Side-chain replacements in a nanobody against cotton yippee-like 3

An aspartate, set in a helical segment beside a leucine and close to a pair of strand isoleucines, puts a negative charge amid the largely hydrophobic site examined here. The target was protein yippee-like 3 from Gossypium, or possibly one domain of it, and the binder was a 114-residue nanobody. All structures and binding changes were computed, and none was measured experimentally.

Target sequence: MGVSWTRLKSFLKVLVSWIPMATNPVRYRLNTRNRFFLCRTCRNHLLTLDNVIITIEGVVNRFLCHNAVNVKSDPISTRRFLFNFPAVNVRCNGCNRHIGEQFFTFDGDRPLHRVMERSYVLHVDRLLYWDGTQVINAPLLGERRLNYRTLRCIVGFVLHVVR

Starting nanobody: QVQLVESGGGLVQVGGSLRLSCVVSGSVVSLNNIGWYRQAPGKRREMVADIKLFNVIDYAGSVKGRFTISRDNAKKTSYLQMNNVKPEDTGVYYCRLRYFEYYWGQGTQVTVSS

In silico complex, binder last:
């Protein structure tokens, strides 16, 4: 009824092998059907096109996006106001370059809401784009673009809708 | 609240045409990622057509060249033009919006008869 030392050692080796997988960068397939964004500096894959929710035109053009990969947020203690909401810098895991922001509620040090938990605002000029055939500068093309005032309204609506 | 309402389904003869509409209501500023899915009896739901940011459009192989997806951001409406329909196109057609979450309509039935 007990587990043999040989089986336990094999199980532990499998667990150890998972650690390198957990630290490896997420990579998207480079094929003609895929579309995604890369870090301009180190080419880490950051975001699929499907996860760009809103394009924001301004002095710094931005994508409000969901499920970015290979990114990290600065500590909450570094938060500052941006678009009238608390925010921290978001950085590429590969090169530590500042590439965008993550926003929080006024009431605490948590992301604005569960839906916003995986949401980031990435700077378009910090991105490259795989268009299905080549890597180019990330275009700011879209059916409708929004200014920073609209982003503030959308963040407020997300808080209202999902409460 | 974000809500999607499909319309335009019904009975259509083999080789005929049908136009589906999906009206999106609620606090949505654009339809950057909207698509159409279908579910035939006894089968799982499958993608039919999808429009993404930059007007990147994908079609299922089985409908390419016969169906055309479009959207009108001002009217918050997506359209699926179905031409030269086949019996295998029969099913419930669902509109899907990717916004902060995935949002689905209730579906509209399309039945292709000979």
């Amino acid at each position: 009824m007990g587990v043999s030392w040989t089986r336990l050692k094999s199980f532990l080796k499998v667990l150890v092998s998972w650690i390198p997988m957990a630290t490896n960068p997420v990579r998207y397939r480079l094929n003609t059907r895929n579309r995604f964004f890369l870090c301009r500096t180190c080419r880490n894959h950051l975001l699929t096109l499907d996860n760009v929710i809103i394009t924001i035109e301004g002095v710094v053009n931005r994508f409000l996006c969901h499920n970015a990969v290979n990114v990290k947020s600065d500590p909450i203690s570094t938060r500052r106001f941006l678009f009238n909401f608390p925010a921290v810098n978001v950085r590429c895991n590969g090169c530590n370059r500042h590439i965008g922001e993550q926003f929080f509620t006024f009431d605490g040090d948590r992301p604005l809401h569960r839906v916003m938990e995986r949401s980031y605002v990435l700077h378009v000029d910090r991105l490259l784009y795989w268009d299905g055939t080549q890597v180019i500068n990330a275009p700011l093309l879209g059916e409708r673009r929004l200014n920073y005032r609209t982003l503030r309204c959308i963040v407020g609506f997300v808080l209202h809708v999902v409460r | 609240q974000v809500q999607l309402v499909e319309s335009g389904g019904g009975l259509v003869q083999v080789g005929g045409s049908l136009r589906l509409s999906c009206v999106v209501s609620g606090s949505v500023v654009s339809l950057n990622n909207i698509g159409w899915y279908r579910q035939a009896p006894g089968k799982r739901r499958e993608m039919v057509a999808d429009i993404k940011l930059f007007n990147v459009i994908d079609y299922a192989g089985s409908v390419k060249g016969r169906f055309t997806i479009s959207r009108d951001n001002a009217k918050k409406t997506s359209y699926l033009q179905m031409n030269n329909v086949k019996p295998e196109d029969t099913g419930v057609y669902y509109c899907r919006l990717r916004y902060f979450e995935y949002y689905w309509g209730q579906g509209t039935q399309v039945t292709v008869s000979s």

Numbering is sequential along each chain and follows no antibody scheme. In the starting model, the nanobody's Lys52 formed a salt bridge with that aspartate, target Asp50. CDR2 gathered around target Leu49, while CDR1 and CDR3 met target Ile53 and Ile54. Each variant carried one nanobody replacement and was compared with the incumbent, the best design up to that point.

Tyr99→Phe, in CDR3, was computed to be strongly unfavorable. The tyrosine had rested against target Ile53 and Ile54, and the variant could not be placed reliably on the target. Phenylalanine keeps the ring and lacks only the hydroxyl, which had no identified hydrogen bond to the target, so the contacts did not explain the loss.

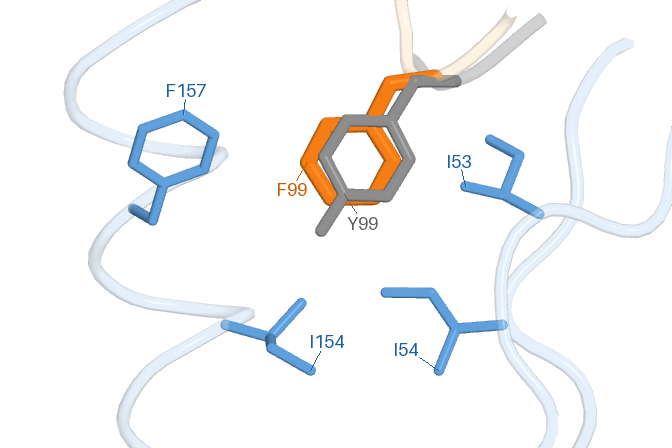
Tyr99→Phe near target Ile53, Ile54, Ile154 and Phe157, with the old side chain in gray, the new one in orange and target residues in blue. The close-ups each come from a single predicted structure, whose polar contacts are dashed; only those that persist from model to model count as bonds in the text.

With Ser30→Arg, in CDR1, predicted affinity fell sharply. The serine had only grazed target Ile53 and Arg144, and no dependable binding geometry emerged with arginine. A long cationic side chain may have been crowded here or repelled by Arg144.

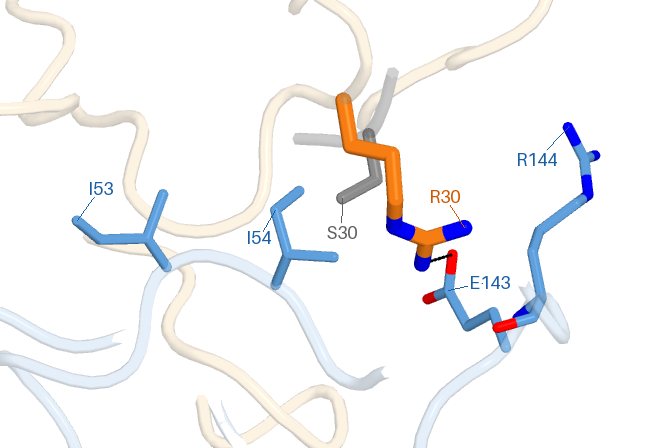
Ser30→Arg beside target Ile53, Ile54, Glu143 and Arg144.

Phe54→Glu, in CDR2, underperformed in silico. The phenylalanine had lain against target Phe37, Leu49, Tyr129, Pro139 and Leu141, whereas the variant's position was uncertain. A carboxylate is costly to remove from water and probably suited this hydrophobic patch poorly.

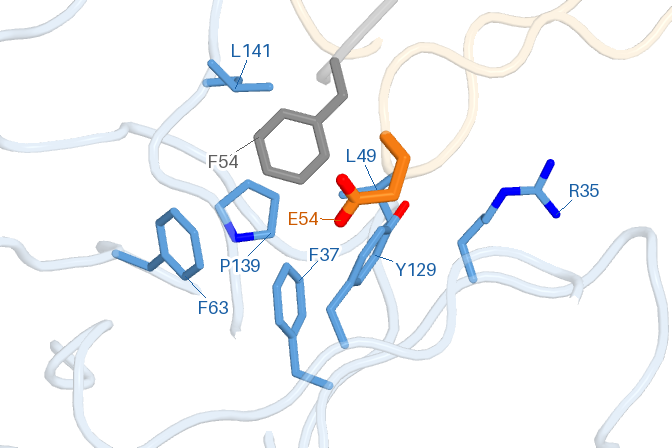
Phe54→Glu, overlaid on the earlier design's pose, with target Phe37, Leu49, Tyr129, Pro139 and Leu141.

Lys52→Ser, also in CDR2, brought a large fall in predicted affinity. Besides its salt bridge, the lysine had packed against target Leu49 and Asp50. No arrangement was well supported with serine, which presumably was too short to cover that surface and also lacked the charge.

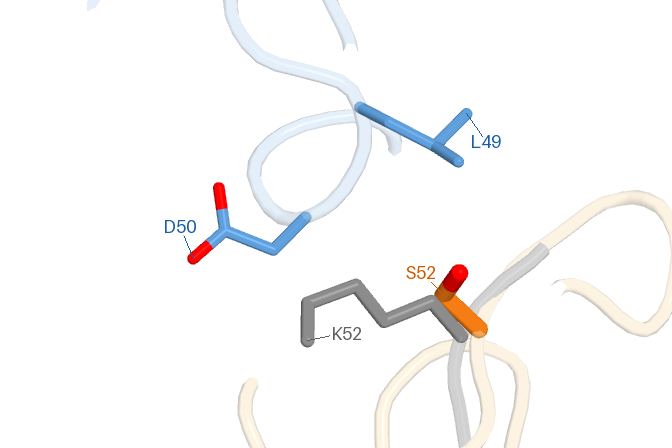
Lys52→Ser next to target Leu49 and Asp50.

Tyr99→Gly underperformed by a wide margin in silico. Glycine left no side chain to meet target Ile53 and Ile54, and the complex became poorly defined. Lost packing and a looser loop may have contributed, although the phenylalanine result showed that a ring alone was insufficient.

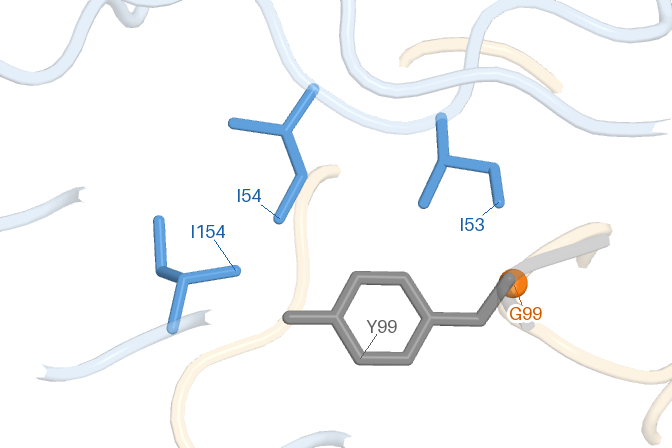
Tyr99→Gly with target Ile53, Ile54 and Ile154.

Phe54→Val was computed to be unfavorable, and the model gave no trustworthy placement. Valine is hydrophobic but short and branched, and probably could not span the patch from target Phe37 to Pro139 as the ring had.

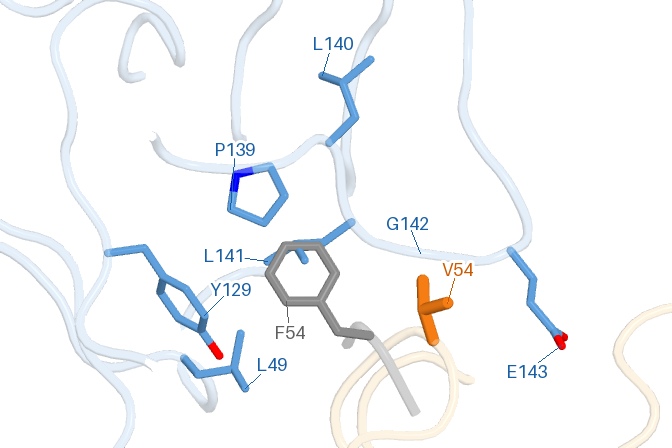
Phe54→Val near target Leu49, Tyr129 and Pro139 through Glu143.

Arg98→Asn, in CDR3, left predicted affinity essentially unchanged. Like the arginine, the asparagine hydrogen-bonded to target Asn51, and it added a bond to the backbone of Asp50. Nanobody Asn33 gained packing on target Asp50 and a bond to the Val52 backbone, but nanobody Lys52 lost its salt bridge and Val56 lost contact with target Arg35. These changes apparently offset one another, and the starting design remained the incumbent.

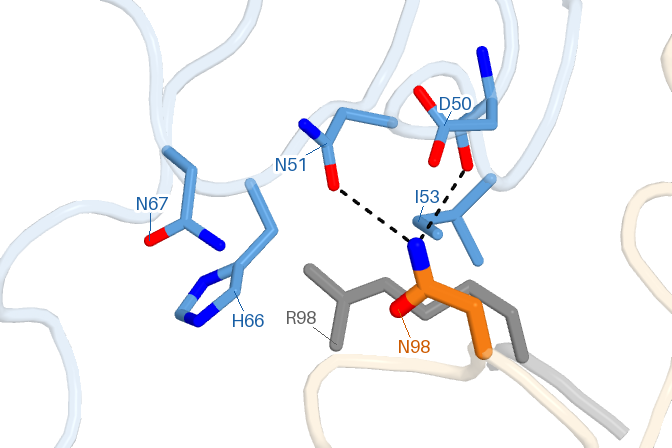
Arg98→Asn with target Asp50, Asn51, Ile53, His66 and Asn67.

Lys52→Ile was computed to be highly unfavorable. The lysine's contacts with target Leu49 and Asp50 gave way to an unresolved binding mode. Isoleucine offers hydrocarbon surface, but its branched shape and nonpolar tip probably made a poor substitute for a flexible amine beside an aspartate.

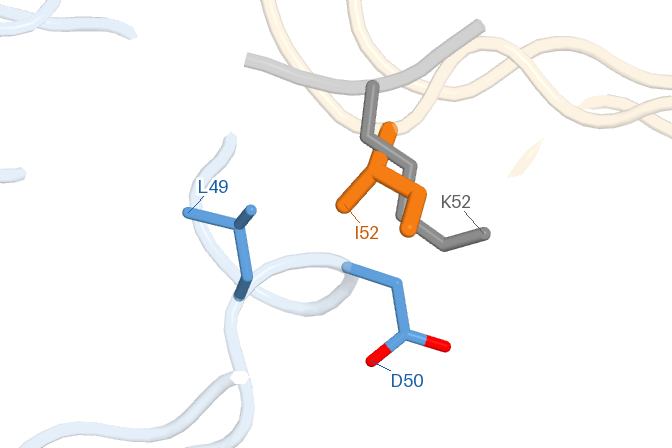
Lys52→Ile beside target Leu49 and Asp50.

Arg98→Lys outperformed the incumbent in silico and was carried forward. The lysine kept the hydrogen bond to target Asn51 and formed a salt bridge with Asp50 that the arginine had not made. Nanobody Lys52 gave up its own bridge to Asp50, while the backbone of nanobody Val29 gained a hydrogen bond to target Arg144. The benefit may have come from one well-placed amine serving both Asp50 and Asn51.

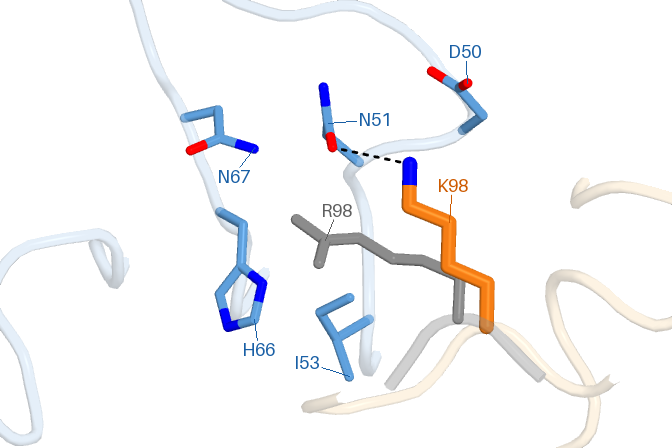
Arg98→Lys with target Asp50, Asn51, Ile53, His66 and Asn67.

Phe54→Glu, now made in the Lys98 incumbent, lowered predicted affinity steeply. The ring had still occupied the same hydrophobic patch, and the glutamate variant again lacked a credible pose. The new salt bridge evidently did not compensate for exchanging that ring for a charge.

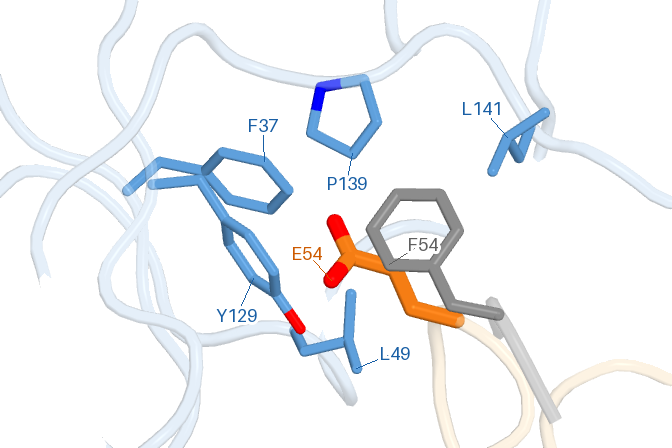
Phe54→Glu, overlaid on the earlier design's pose, with target Phe37, Leu49, Tyr129, Pro139 and Leu141.

Lys52→Pro badly underperformed in silico. In this incumbent the lysine packed on target Asp50 without a salt bridge, yet its replacement left the complex indeterminate. Proline may have distorted CDR2, but the serine and isoleucine results also suggested a need for lysine's long, flexible chain, beyond any ion pair.

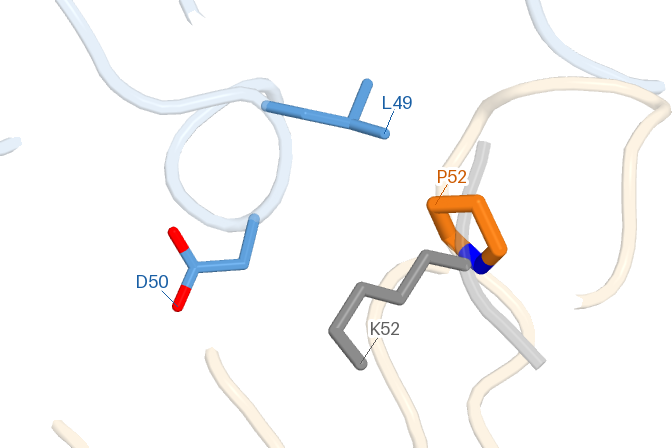
Lys52→Pro next to target Leu49 and Asp50.

For Ser27→Ile, in CDR1, the computed effect was strongly unfavorable. Serine had touched target Phe157, and the variant found no convincing fit. Isoleucine might seem a good partner for an aromatic ring, so the contact did not explain the result; added bulk or an altered loop shape was possible.

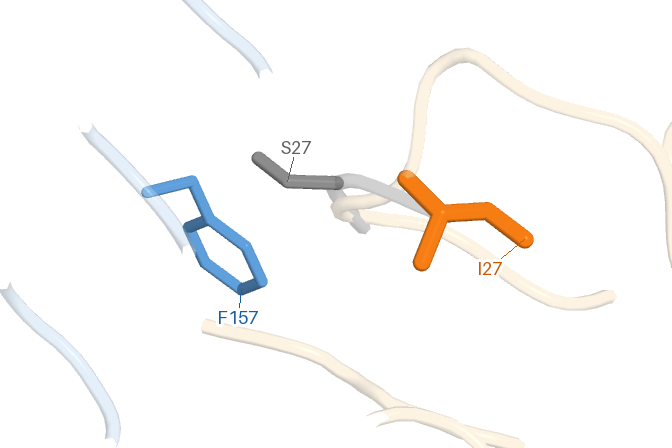
Ser27→Ile beside target Phe157.

When Phe54→Val was made alongside Lys98, predicted affinity dropped greatly. The ring's broad contact with target Phe37, Leu49, Tyr129 and their neighbors was again exchanged for an uncertain placement. Hydrophobicity without a large, flat surface appeared inadequate in either background.

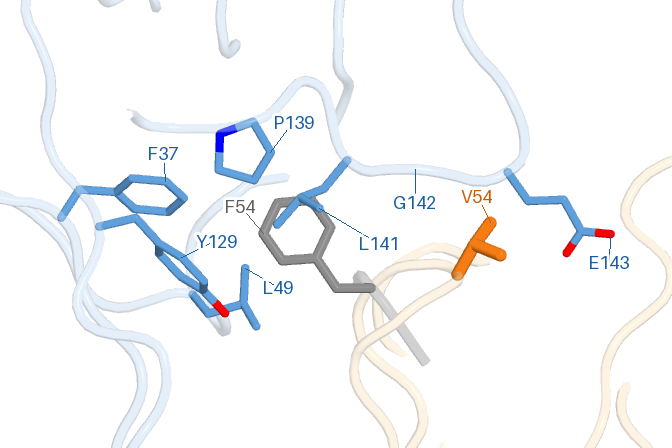
Phe54→Val with target Phe37, Leu49, Tyr129, Pro139 and Leu141.

Phe54→Ser was computed to be very unfavorable, and the variant could not be positioned with confidence. A small polar side chain would leave most of the same patch uncovered, consistent with a need for an aromatic ring.

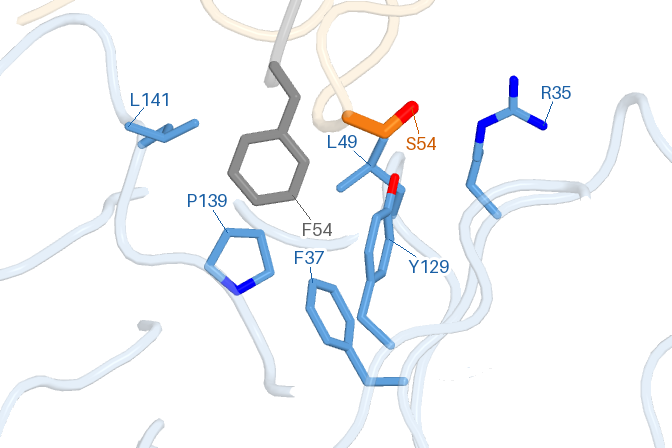
Phe54→Ser, overlaid on the earlier design's pose, with target Arg35, Phe37, Leu49, Tyr129, Pro139 and Leu141.

Val29→Ala, in CDR1, caused a large decline in predicted affinity. Valine had nestled against target Ile54, Leu146 and Ile154, with its backbone bonded to Arg144, and no reliable complex was obtained with alanine. Since alanine retains the backbone groups, the missing methyls were the likelier cause.

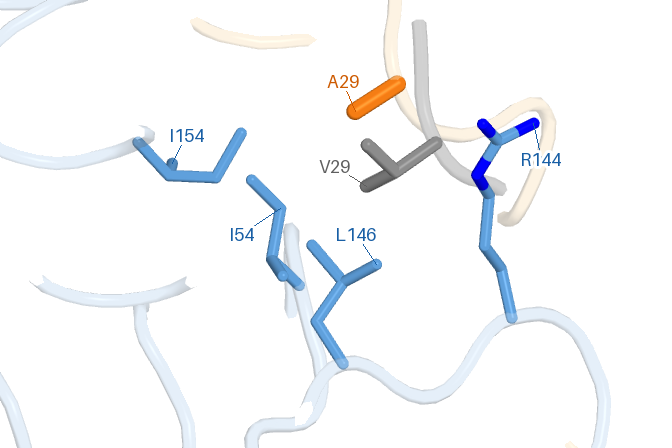
Val29→Ala among target Ile54, Arg144, Leu146 and Ile154.

Glu101→Arg, in CDR3, fell far short of the incumbent in silico. The glutamate had no persistent target contact, and the variant's binding mode was unclear, so the contacts offered no direct explanation. Reversing the charge may have introduced repulsion from nearby target Arg118.

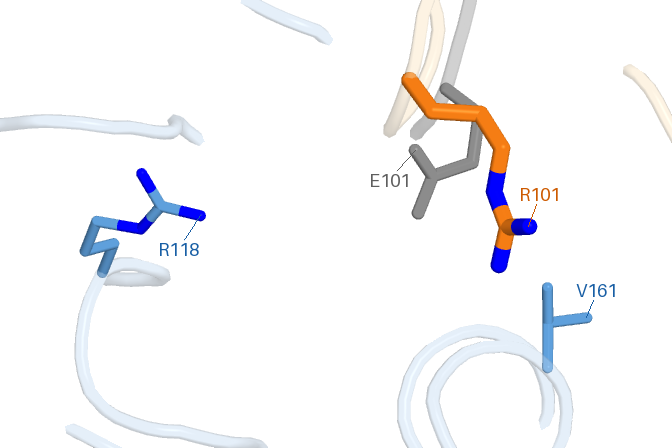
Glu101→Arg near target Arg118 and Val161.

Phe54→Tyr raised predicted affinity and became the incumbent. The ring still packed on target Phe37, Leu49, Tyr129 and Pro139, though no longer on Leu141, and the residue gained a hydrogen bond to the Pro139 backbone. Nanobody Leu53 added contact with target Phe63, while nanobody Val29 lost its bond to target Arg144. Tyrosine probably benefited from preserving the aromatic surface while offering a hydroxyl to an exposed backbone group.

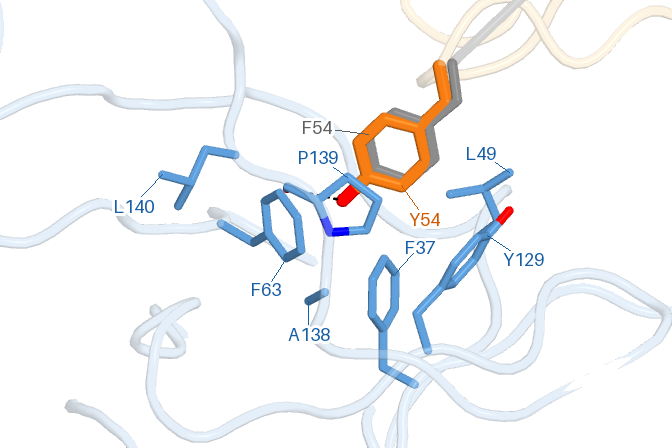
Phe54→Tyr with target Phe37, Leu49, Phe63, Tyr129, Ala138, Pro139 and Leu140.

The best design overall was Phe54→Tyr/Arg98→Lys, which was predicted to bind far better than the starting nanobody, with moderate confidence in the modelled interface. In that model, nanobody Glu101 formed a salt bridge with target Arg118, and nanobody Ser30 hydrogen-bonded to the backbone of target Ile53, offering possible further reasons why arginine had fared poorly at both positions.

Final nanobody: QVQLVESGGGLVQVGGSLRLSCVVSGSVVSLNNIGWYRQAPGKRREMVADIKLYNVIDYAGSVKGRFTISRDNAKKTSYLQMNNVKPEDTGVYYCRLKYFEYYWGQGTQVTVSS

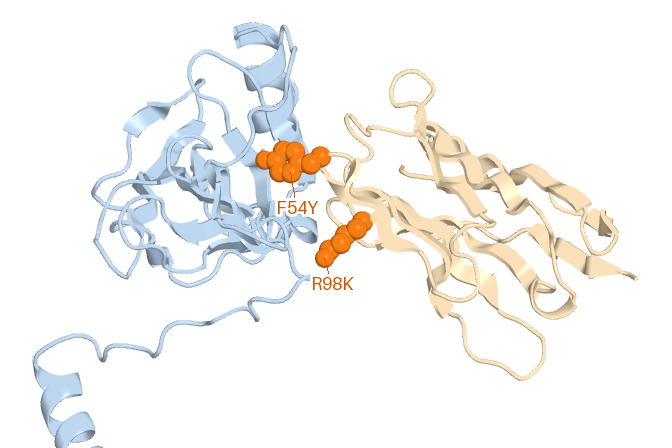
The whole final complex, with the target in pale blue, the nanobody in pale orange and the side chains that differ from the start as orange spheres.

Overall, the predictions favored a binder that covered this target's hydrophobic surfaces and placed polar groups precisely at their edges. At nanobody position 54, the patch around target Phe37, Leu49, Tyr129 and Pro139 called for an aromatic ring, preferably tyrosine. At position 98, lysine paired best with target Asp50 and Asn51, while asparagine and arginine were about equal. The predictions also favored retaining the long Lys52 beside target Asp50, Val29 and Tyr99 against the target isoleucines, small serines at positions 27 and 30, and acidic Glu101 near target Arg118. Nanobody Leu53 and Phe100 made broad hydrophobic contacts but were not varied. The changes to avoid were small or acidic residues at 54, short, branched or rigid ones at 52, added bulk at 27, arginine at 30 or 101, and any trimming of Val29 or Tyr99, even the loss of the tyrosine's hydroxyl alone.